Scientist: The target is a bacterial SnoaL-like domain-containing protein: MQTAKTPAQLASFVSPQMVKEKRRDDWLALFAEDGVVQDPVGPSPFDPSGQGHRGKAAIAGFYDNIISKGGDFDFTIHASYPCGDECANVWVGRTTGPDGTVNETPMVTIYKVDSAGKILSLRAFWDFSRLLERMGN

The starting nanobody, numbered sequentially rather than by an antibody scheme, is: EVQLVESGGGVVQPGGSLRLSCVASRIDYILYIMAWYRQTPGNQRDWLATIAFDGGTKYADSVKGRFTVSRDNAKNTVYLQMNSLRPEDTALYYCRDILFGYWGQGTLVTVSS

Modelled complex:
Amino acid sequence: MQTAKTPAQLASFVSPQMVKEKRRDDWLALFAEDGVVQDPVGPSPFDPSGQGHRGKAAIAGFYDNIISKGGDFDFTIHASYPCGDECANVWVGRTTGPDGTVNETPMVTIYKVDSAGKILSLRAFWDFSRLLERMGN
Amino acid sequence: EVQLVESGGGVVQPGGSLRLSCVASRIDYILYIMAWYRQTPGNQRDWLATIAFDGGTKYADSVKGRFTVSRDNAKNTVYLQMNSLRPEDTALYYCRDILFGYWGQGTLVTVSS
Repeated sequence: MQTAKTPAQLASFVSPQMVKEKRRDDWLALFAEDGVVQDPVGPSPFDPSGQGHRGKAAIAGFYDNIISKGGDFDFTIHASYPCGDECANVWVGRTTGPDGTVNETPMVTIYKVDSAGKILSLRAFWDFSRLLERMGN
Repeated sequence: EVQLVESGGGVVQPGGSLRLSCVASRIDYILYIMAWYRQTPGNQRDWLATIAFDGGTKYADSVKGRFTVSRDNAKNTVYLQMNSLRPEDTALYYCRDILFGYWGQGTLVTVSS
């Protein structure tokens, strides 16, 4: 993991690492009290209204209903662009389910932090429609 | 651990209909994106249809117009309605949680000629 140049970049590196290590409470502690998670951004099966998972209770629900129910998680950050109190990462998340299927999701994430370095928003851009495609061998 | 349970298989005459059901073993397990597959002996499992929590669907060309995937969120259940059944539809039918990677045990459908 590269040394982070800013608090926003640090949050963007630590966040997926806490998910990989299954460190629920440490992951939740990264967020500001009024933080928001959009993953993916916009209306989706994970968030039909597209309003985001707002506040720590909703973010905990997202972790418990979606993140924690995935299999083993790993990731690769291909590029990271810190800009002020925000950081954009180009990366791939990988989950391995109980049936041994590996799902790779390339995405762009944008983190914004407050003056204490707590995450105000996490916006993940990825194509949910690809999960509706026919599954190949 | 979660188990997916299919039901509704049986024996039906050609041209007949069956409705398959799929439930999760835990009531707090949300079926976000689910798919139906079928398998004949000696062959790979063939994808038939996918349904997402928001109602979005996709179908294999081989079953378009004959099969309909649906969901009842109040019952936490996904269905496969199979109409105009043919002998070549005879197979073991599986539901799969394609988001989290779980398979059911399967339910047998036999279309007798």

How does it sit?

Colleague: Every structure and outcome here is a computed prediction, not a measurement. In the binder's CDR1, Y29 rests against target K69, Y32 against P45, F46 and I66, and I33 against F128 and L131. CDR2's F53 and D54 meet target P45. In CDR3, I98 touches target M135, L99 meets F46, and F100 covers I66, K69 and G70. Binder R96 forms a salt bridge with target D99, which also hydrogen-bonds to binder G101 and W103.

Scientist: What does the first round, I33W/T50I/G101I, do?

Colleague: It is predicted to bind worse than the start. No reliable placement emerges, so the cause is uncertain. All three side chains grow, and crowding might disturb binder G101's backbone hydrogen bond to target D99.

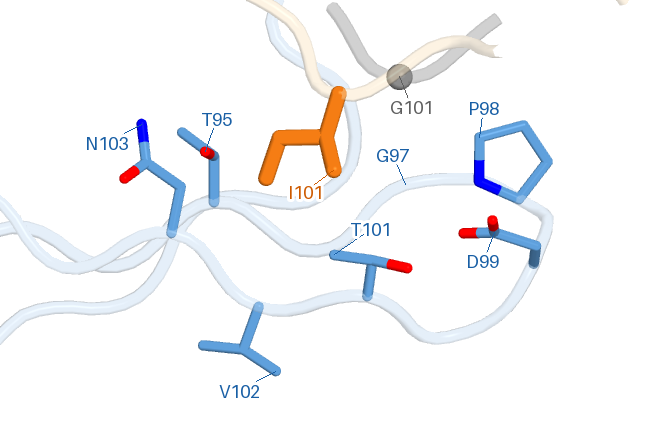
G101I near target P98 and D99, with the old side chain gray, the new one orange and target residues blue. Only one of the repeated predictions is pictured each time, with dashes for its possible hydrogen bonds; the description keeps to bonds found in a majority of the models.

Scientist: And D28G/I33V, in CDR1?

Colleague: That scores above the start and becomes the working design. Position 28 gives up a faint contact with target K69, and the smaller V33 keeps F128 but leaves L131. Binder I98 also loses M135, so the contacts don't explain the gain.

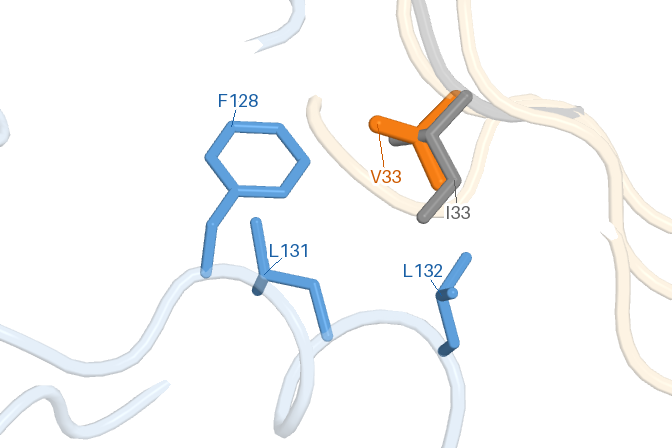
I33V beside target F128, L131 and L132.

Scientist: What about D54T/L99M?

Colleague: It is a poorer predicted binder than the working design. Binder D54 lay against target P45 and L99 against F46, but the variant's position is too uncertain to show what replaces them.

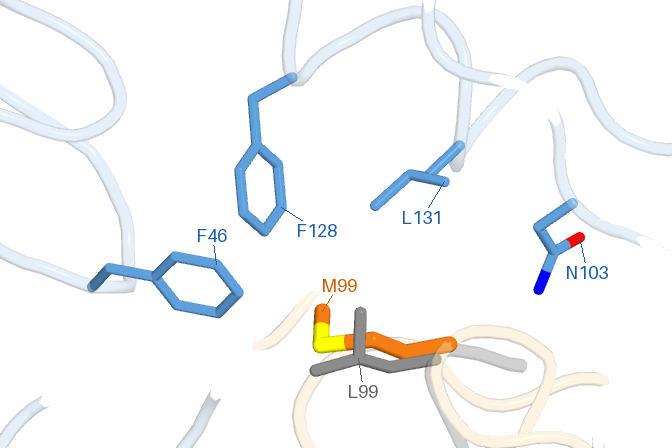
L99M near target F46, F128 and L131.

Scientist: How does F53N/D54I/L99V fare?

Colleague: It is predicted to bind better, and all three mutations carry forward. Binder N53 gives up phenylalanine's contact with target P48 but hydrogen-bonds to the P45 backbone. I54 spreads across P43, S44, P45 and P48, where aspartate met only P45, and V99 keeps F46. A proline-rich loop plausibly prefers a hydrocarbon neighbour to a charge, though no single mutation can take the credit.

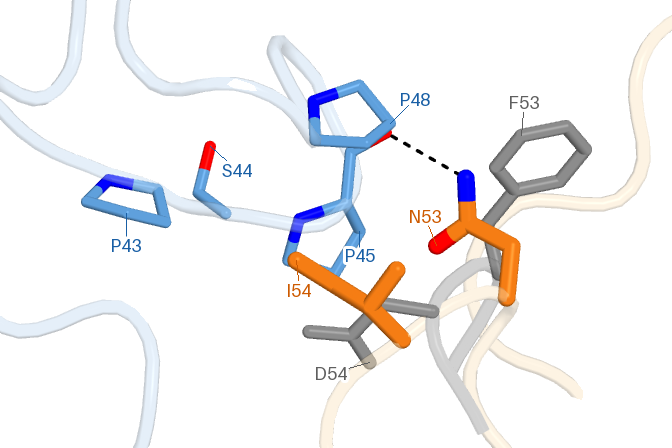
D54I and F53N along target P43, S44, P45 and P48.

Scientist: What happens with N53L/I54T, in CDR2?

Colleague: The pair scores below the working design. Leucine still touches target P45 but has no side-chain hydrogen bond to offer, and the smaller, more polar threonine loses P43 and S44. Either loss could matter.

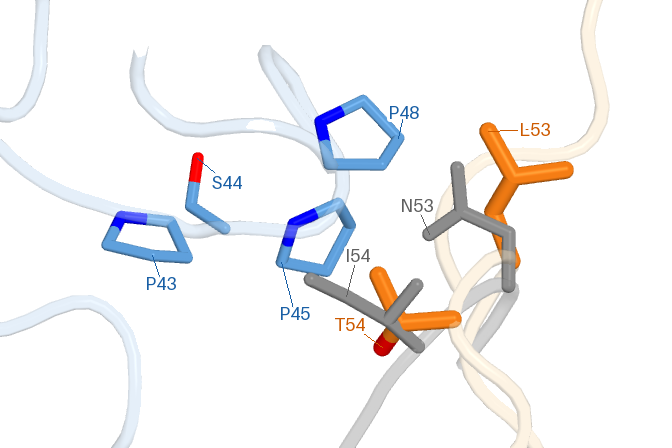
I54T and N53L beside target P43, S44, P45 and P48.

Scientist: And I54P/V99L?

Colleague: Predicted binding is far worse, with no dependable arrangement of the complex. Proline restricts the backbone and might distort CDR2 where I54 covered the target's proline-rich loop, but the return to leucine near F46 could contribute.

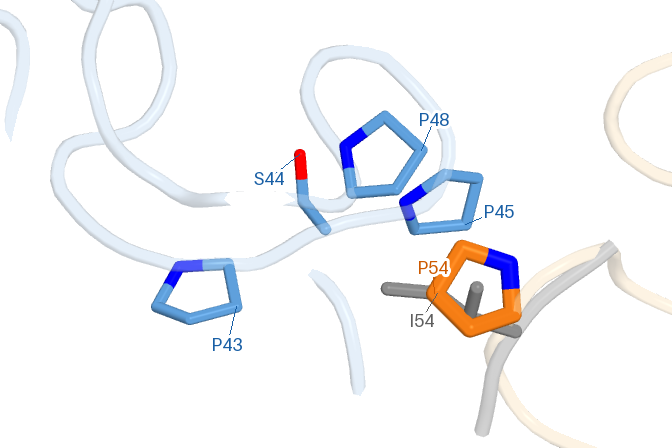
I54P near target P43, S44, P45 and P48.

Scientist: Where does G28D/A52L land?

Colleague: It scores above the working design and replaces it. The restored D28 grazes target N65 and K69, while L52 adds a light touch of L132 to alanine's faint one with P45. Larger changes come elsewhere. Binder R96 trades its D99 salt bridge for a hydrogen bond to the target's R134 backbone, W103 loses its bond to D99, V99 gains L131, and T50 gains M135. I infer a shift toward the target's C-terminal helix.

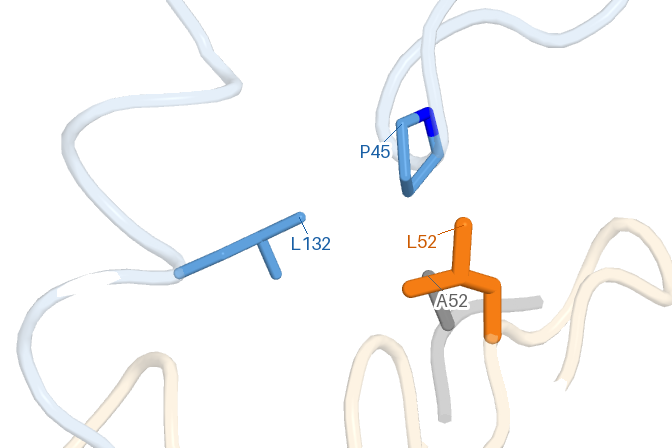
A52L beside target P45 and L132.

Scientist: What comes of I30V/L52N?

Colleague: It is a far poorer predicted binder. The shorter V30 loses target N65, and N52 settles against P45 without reaching L132. The bonds to target D99 return, while binder R96 and I98 lose their hydrogen bonds to R134, and V99 leaves L131. That suggests the helix contacts matter more than the salt bridge.

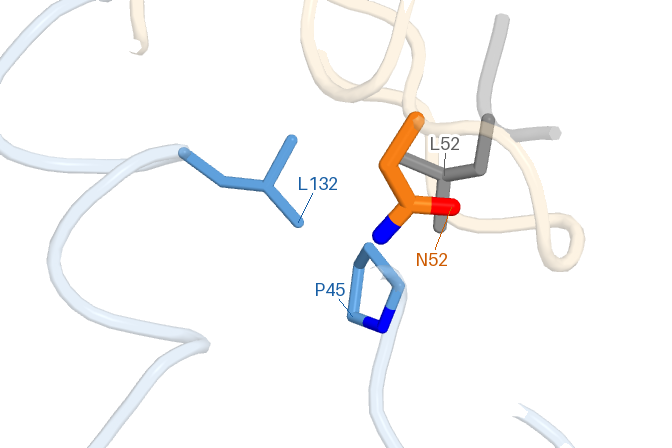
L52N beside target P45 and L132.

Scientist: How about V33I/I54F/I98V?

Colleague: That scores far below the working design. Binder I33 swaps target F128 for L132, and F54 adds S44. V98 keeps M135 and gains L131, but loses isoleucine's contact and backbone hydrogen bond with R134. Binder V99 loses its R134 bond too, along with L131, so the new contacts apparently don't make up for the old.

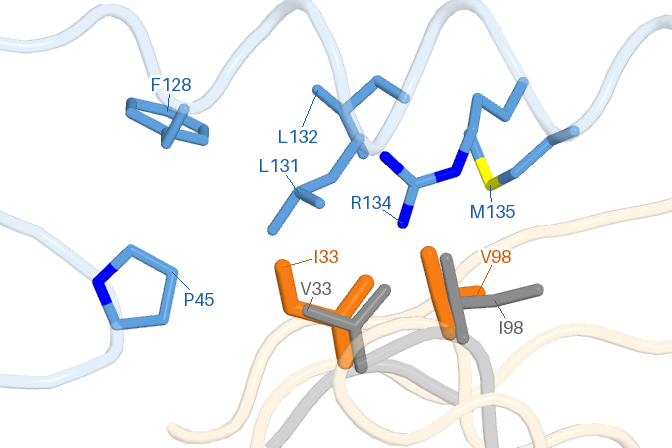
V33I and I98V among target P45, F128, L131, L132, R134 and M135.

Scientist: What does Y29D/I30D do in CDR1?

Colleague: It is predicted to bind far worse. Binder Y29 lay against target K69 and I30 against N65; now D29 makes no lasting contact and D30 only brushes both. Lysine has a long hydrocarbon stem, which may suit a ring better than a short acid.

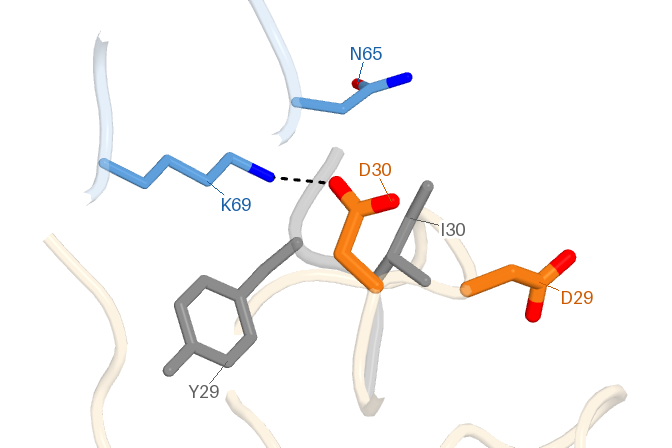
I30D and Y29D near target N65 and K69.

Scientist: And V33I/R96N/Y102W?

Colleague: This one is a poorer predicted binder. I33 adds target L132 and W102 keeps tyrosine's contact with P98, but N96 seems too short to reach the R134 backbone as arginine did. Binder V99 again leaves L131.

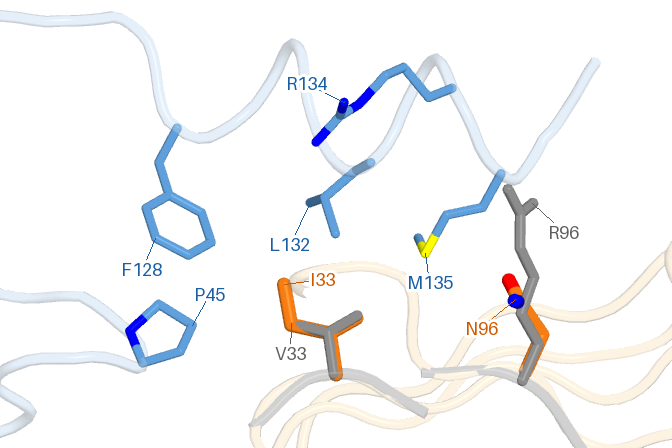
V33I and R96N with target P45, F128, L132, R134 and M135.

Scientist: How does Y29F/I54T compare?

Colleague: It scores far below the working design and has no trustworthy placement. Position 29, formerly against target K69, loses only a hydroxyl, while 54 loses hydrocarbon surface beside P45 and P48. Both variants carrying I54T fall behind, but neither isolates it.

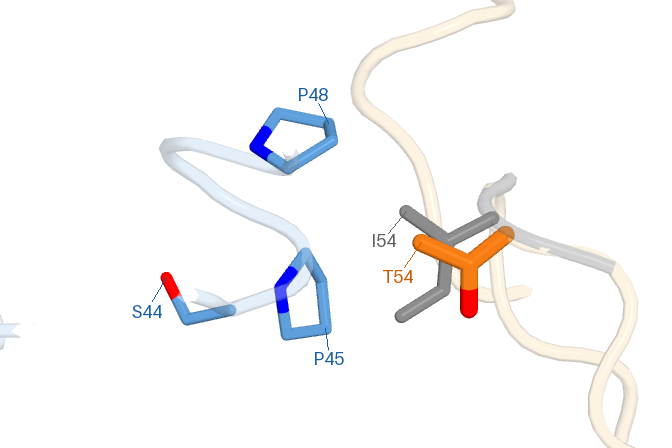
I54T near target S44, P45 and P48.

Scientist: What about Y32N/R96W/I98Y?

Colleague: It is predicted to bind far worse, and where it sits is unclear. The mutations remove the ring that met target F46 and I66, and put bulky aromatics at two positions that hydrogen-bonded to R134. Lost packing and crowding are both plausible.

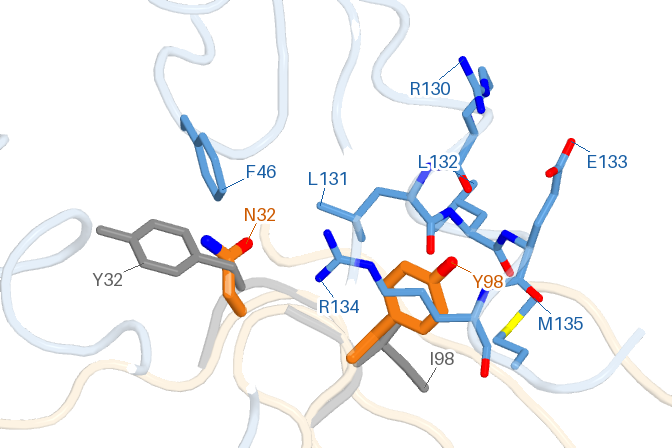
I98Y and Y32N, laid onto the earlier design's pose, near target F46, L131, R134 and M135.

Scientist: And Y29W/Y32L/R96Y?

Colleague: A far poorer predicted binder. W29 keeps target K69, but L32 holds only F46, losing tyrosine's reach to I66. Y96 lies against M135 instead of hydrogen-bonding to R134. Binder I30 also loses N65, and V99 loses L131 and its R134 bond, suggesting a looser fit on both helices.

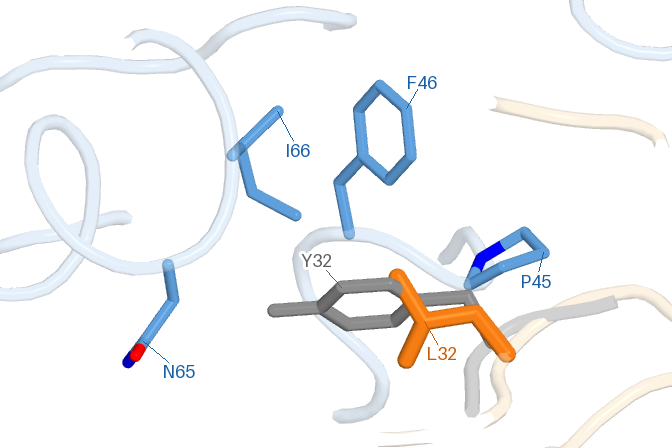
Y32L beside target P45, F46, N65 and I66.

Scientist: What happens with I98V/F100R, in CDR3?

Colleague: It scores far below the working design. R100 hydrogen-bonds to the target's N65 backbone and keeps K69, but abandons I66 and G70, which the flat phenylalanine covered. It also brings positive charge beside a lysine. V98 retains only M135, and binder R96 and V99 lose their R134 bonds as the D99 salt bridge returns.

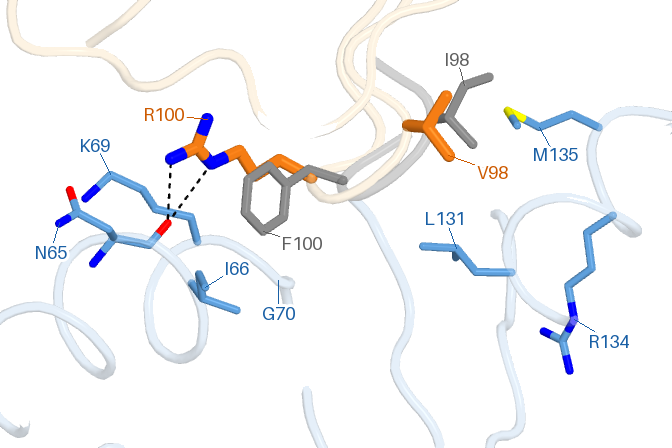
F100R and I98V with target N65, I66, K69, G70, R134 and M135.

Scientist: How does Y29D/N53H/I98M do?

Colleague: Predicted binding is far worse, even though D29 now forms a salt bridge with target K69 and H53 preserves the P45 hydrogen bond. The flexible M98 only skims L131 and M135, losing R134. Binder R96 and framework Y37 lose their hydrogen bonds to that helix, and I54 leaves P45. Branched isoleucine may fit position 98 more snugly.

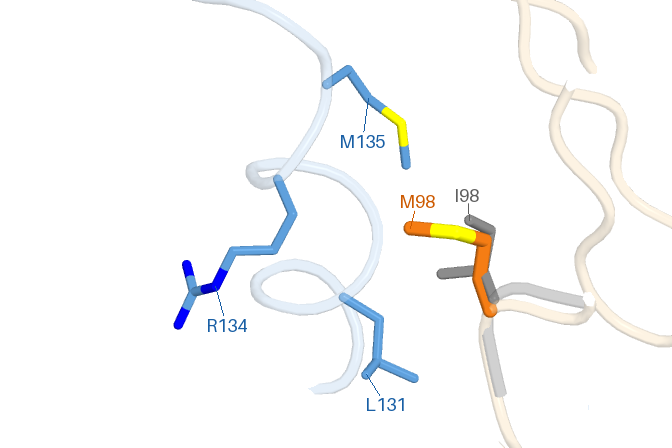
I98M beside target L131, R134 and M135.

Scientist: And V33I/L52V?

Colleague: It is predicted to bind worse. I33 keeps target F128 but trades P45 for L132, while the shorter V52 meets P45 alone. Binder Y37 loses its M135 bond. V99 leaves L131, as in every round with V33I, so the extra bulk may hold that helix away.

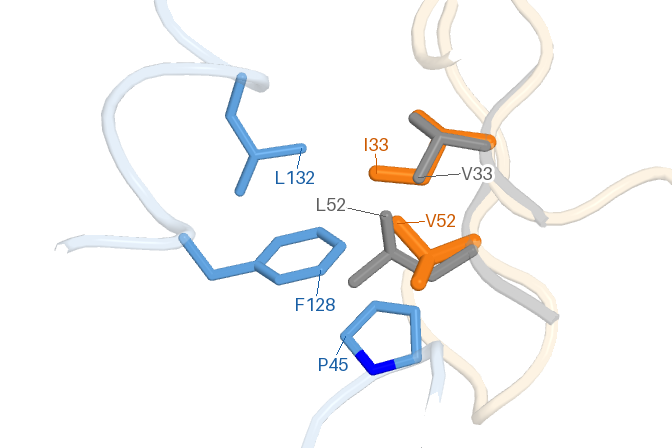
V33I and L52V among target P45, F128 and L132.

Scientist: What does Y32D/G101T give?

Colleague: It scores far below the working design, with no convincing docking arrangement. A charge replaces the ring against the target's hydrophobic F46 and I66, and threonine restricts a flexible glycine position near P98. Either could be responsible.

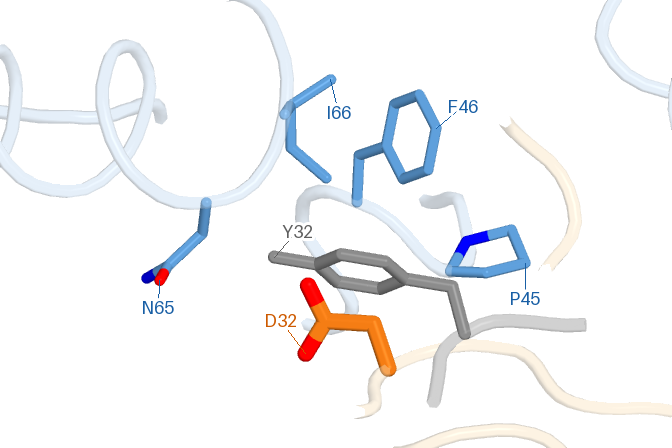
Y32D near target P45, F46, N65 and I66.

Scientist: Which design is best overall?

Colleague: The working design from round seven, carrying I33V/A52L/F53N/D54I/L99V, with D28 restored. It is predicted to bind far better than the start, and its modelled interface is confident.

Its sequence is: EVQLVESGGGVVQPGGSLRLSCVASRIDYILYVMAWYRQTPGNQRDWLATILNIGGTKYADSVKGRFTVSRDNAKNTVYLQMNSLRPEDTALYYCRDIVFGYWGQGTLVTVSS

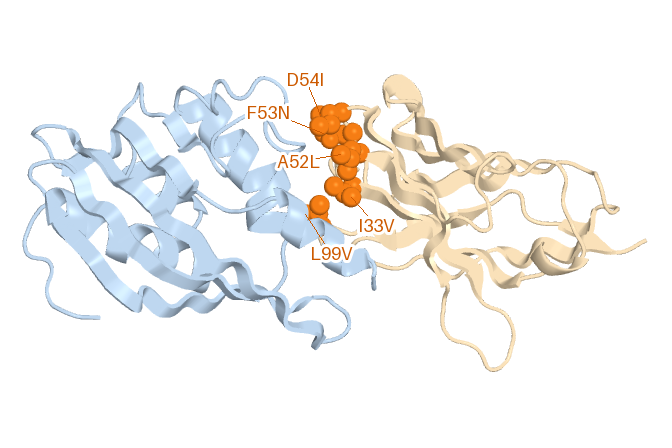
The final complex, with the target pale blue, the binder pale orange and side chains that differ from the start as orange spheres.

Scientist: So what does this target want from a binder?

Colleague: The predictions favor mostly hydrophobic cover with well-placed hydrogen bonds to the target's backbone, though the mutations came in groups, so individual preferences are inferences. The target's proline-rich loop suits a hydrogen-bond donor at binder position 53 and isoleucine at 54. Target F46 and the helix around I66 and K69 suit aromatic Y29, Y32 and F100, with I30 against N65.

For the C-terminal helix, the predictions favor compact V33 and V99 against target F128 and L131, and L52 reaching toward L132. Binder R96, I98 and V99 hydrogen-bond to target R134, while Y37, W47 and T50 surround M135.

They disfavor acids at binder positions 29, 30 and 32, arginine at 100, extra bulk at 33, threonine or proline at 54, and replacing R96, I98 or G101. Above all, they favor keeping the hold on that helix over gaining a salt bridge to target D99 or K69.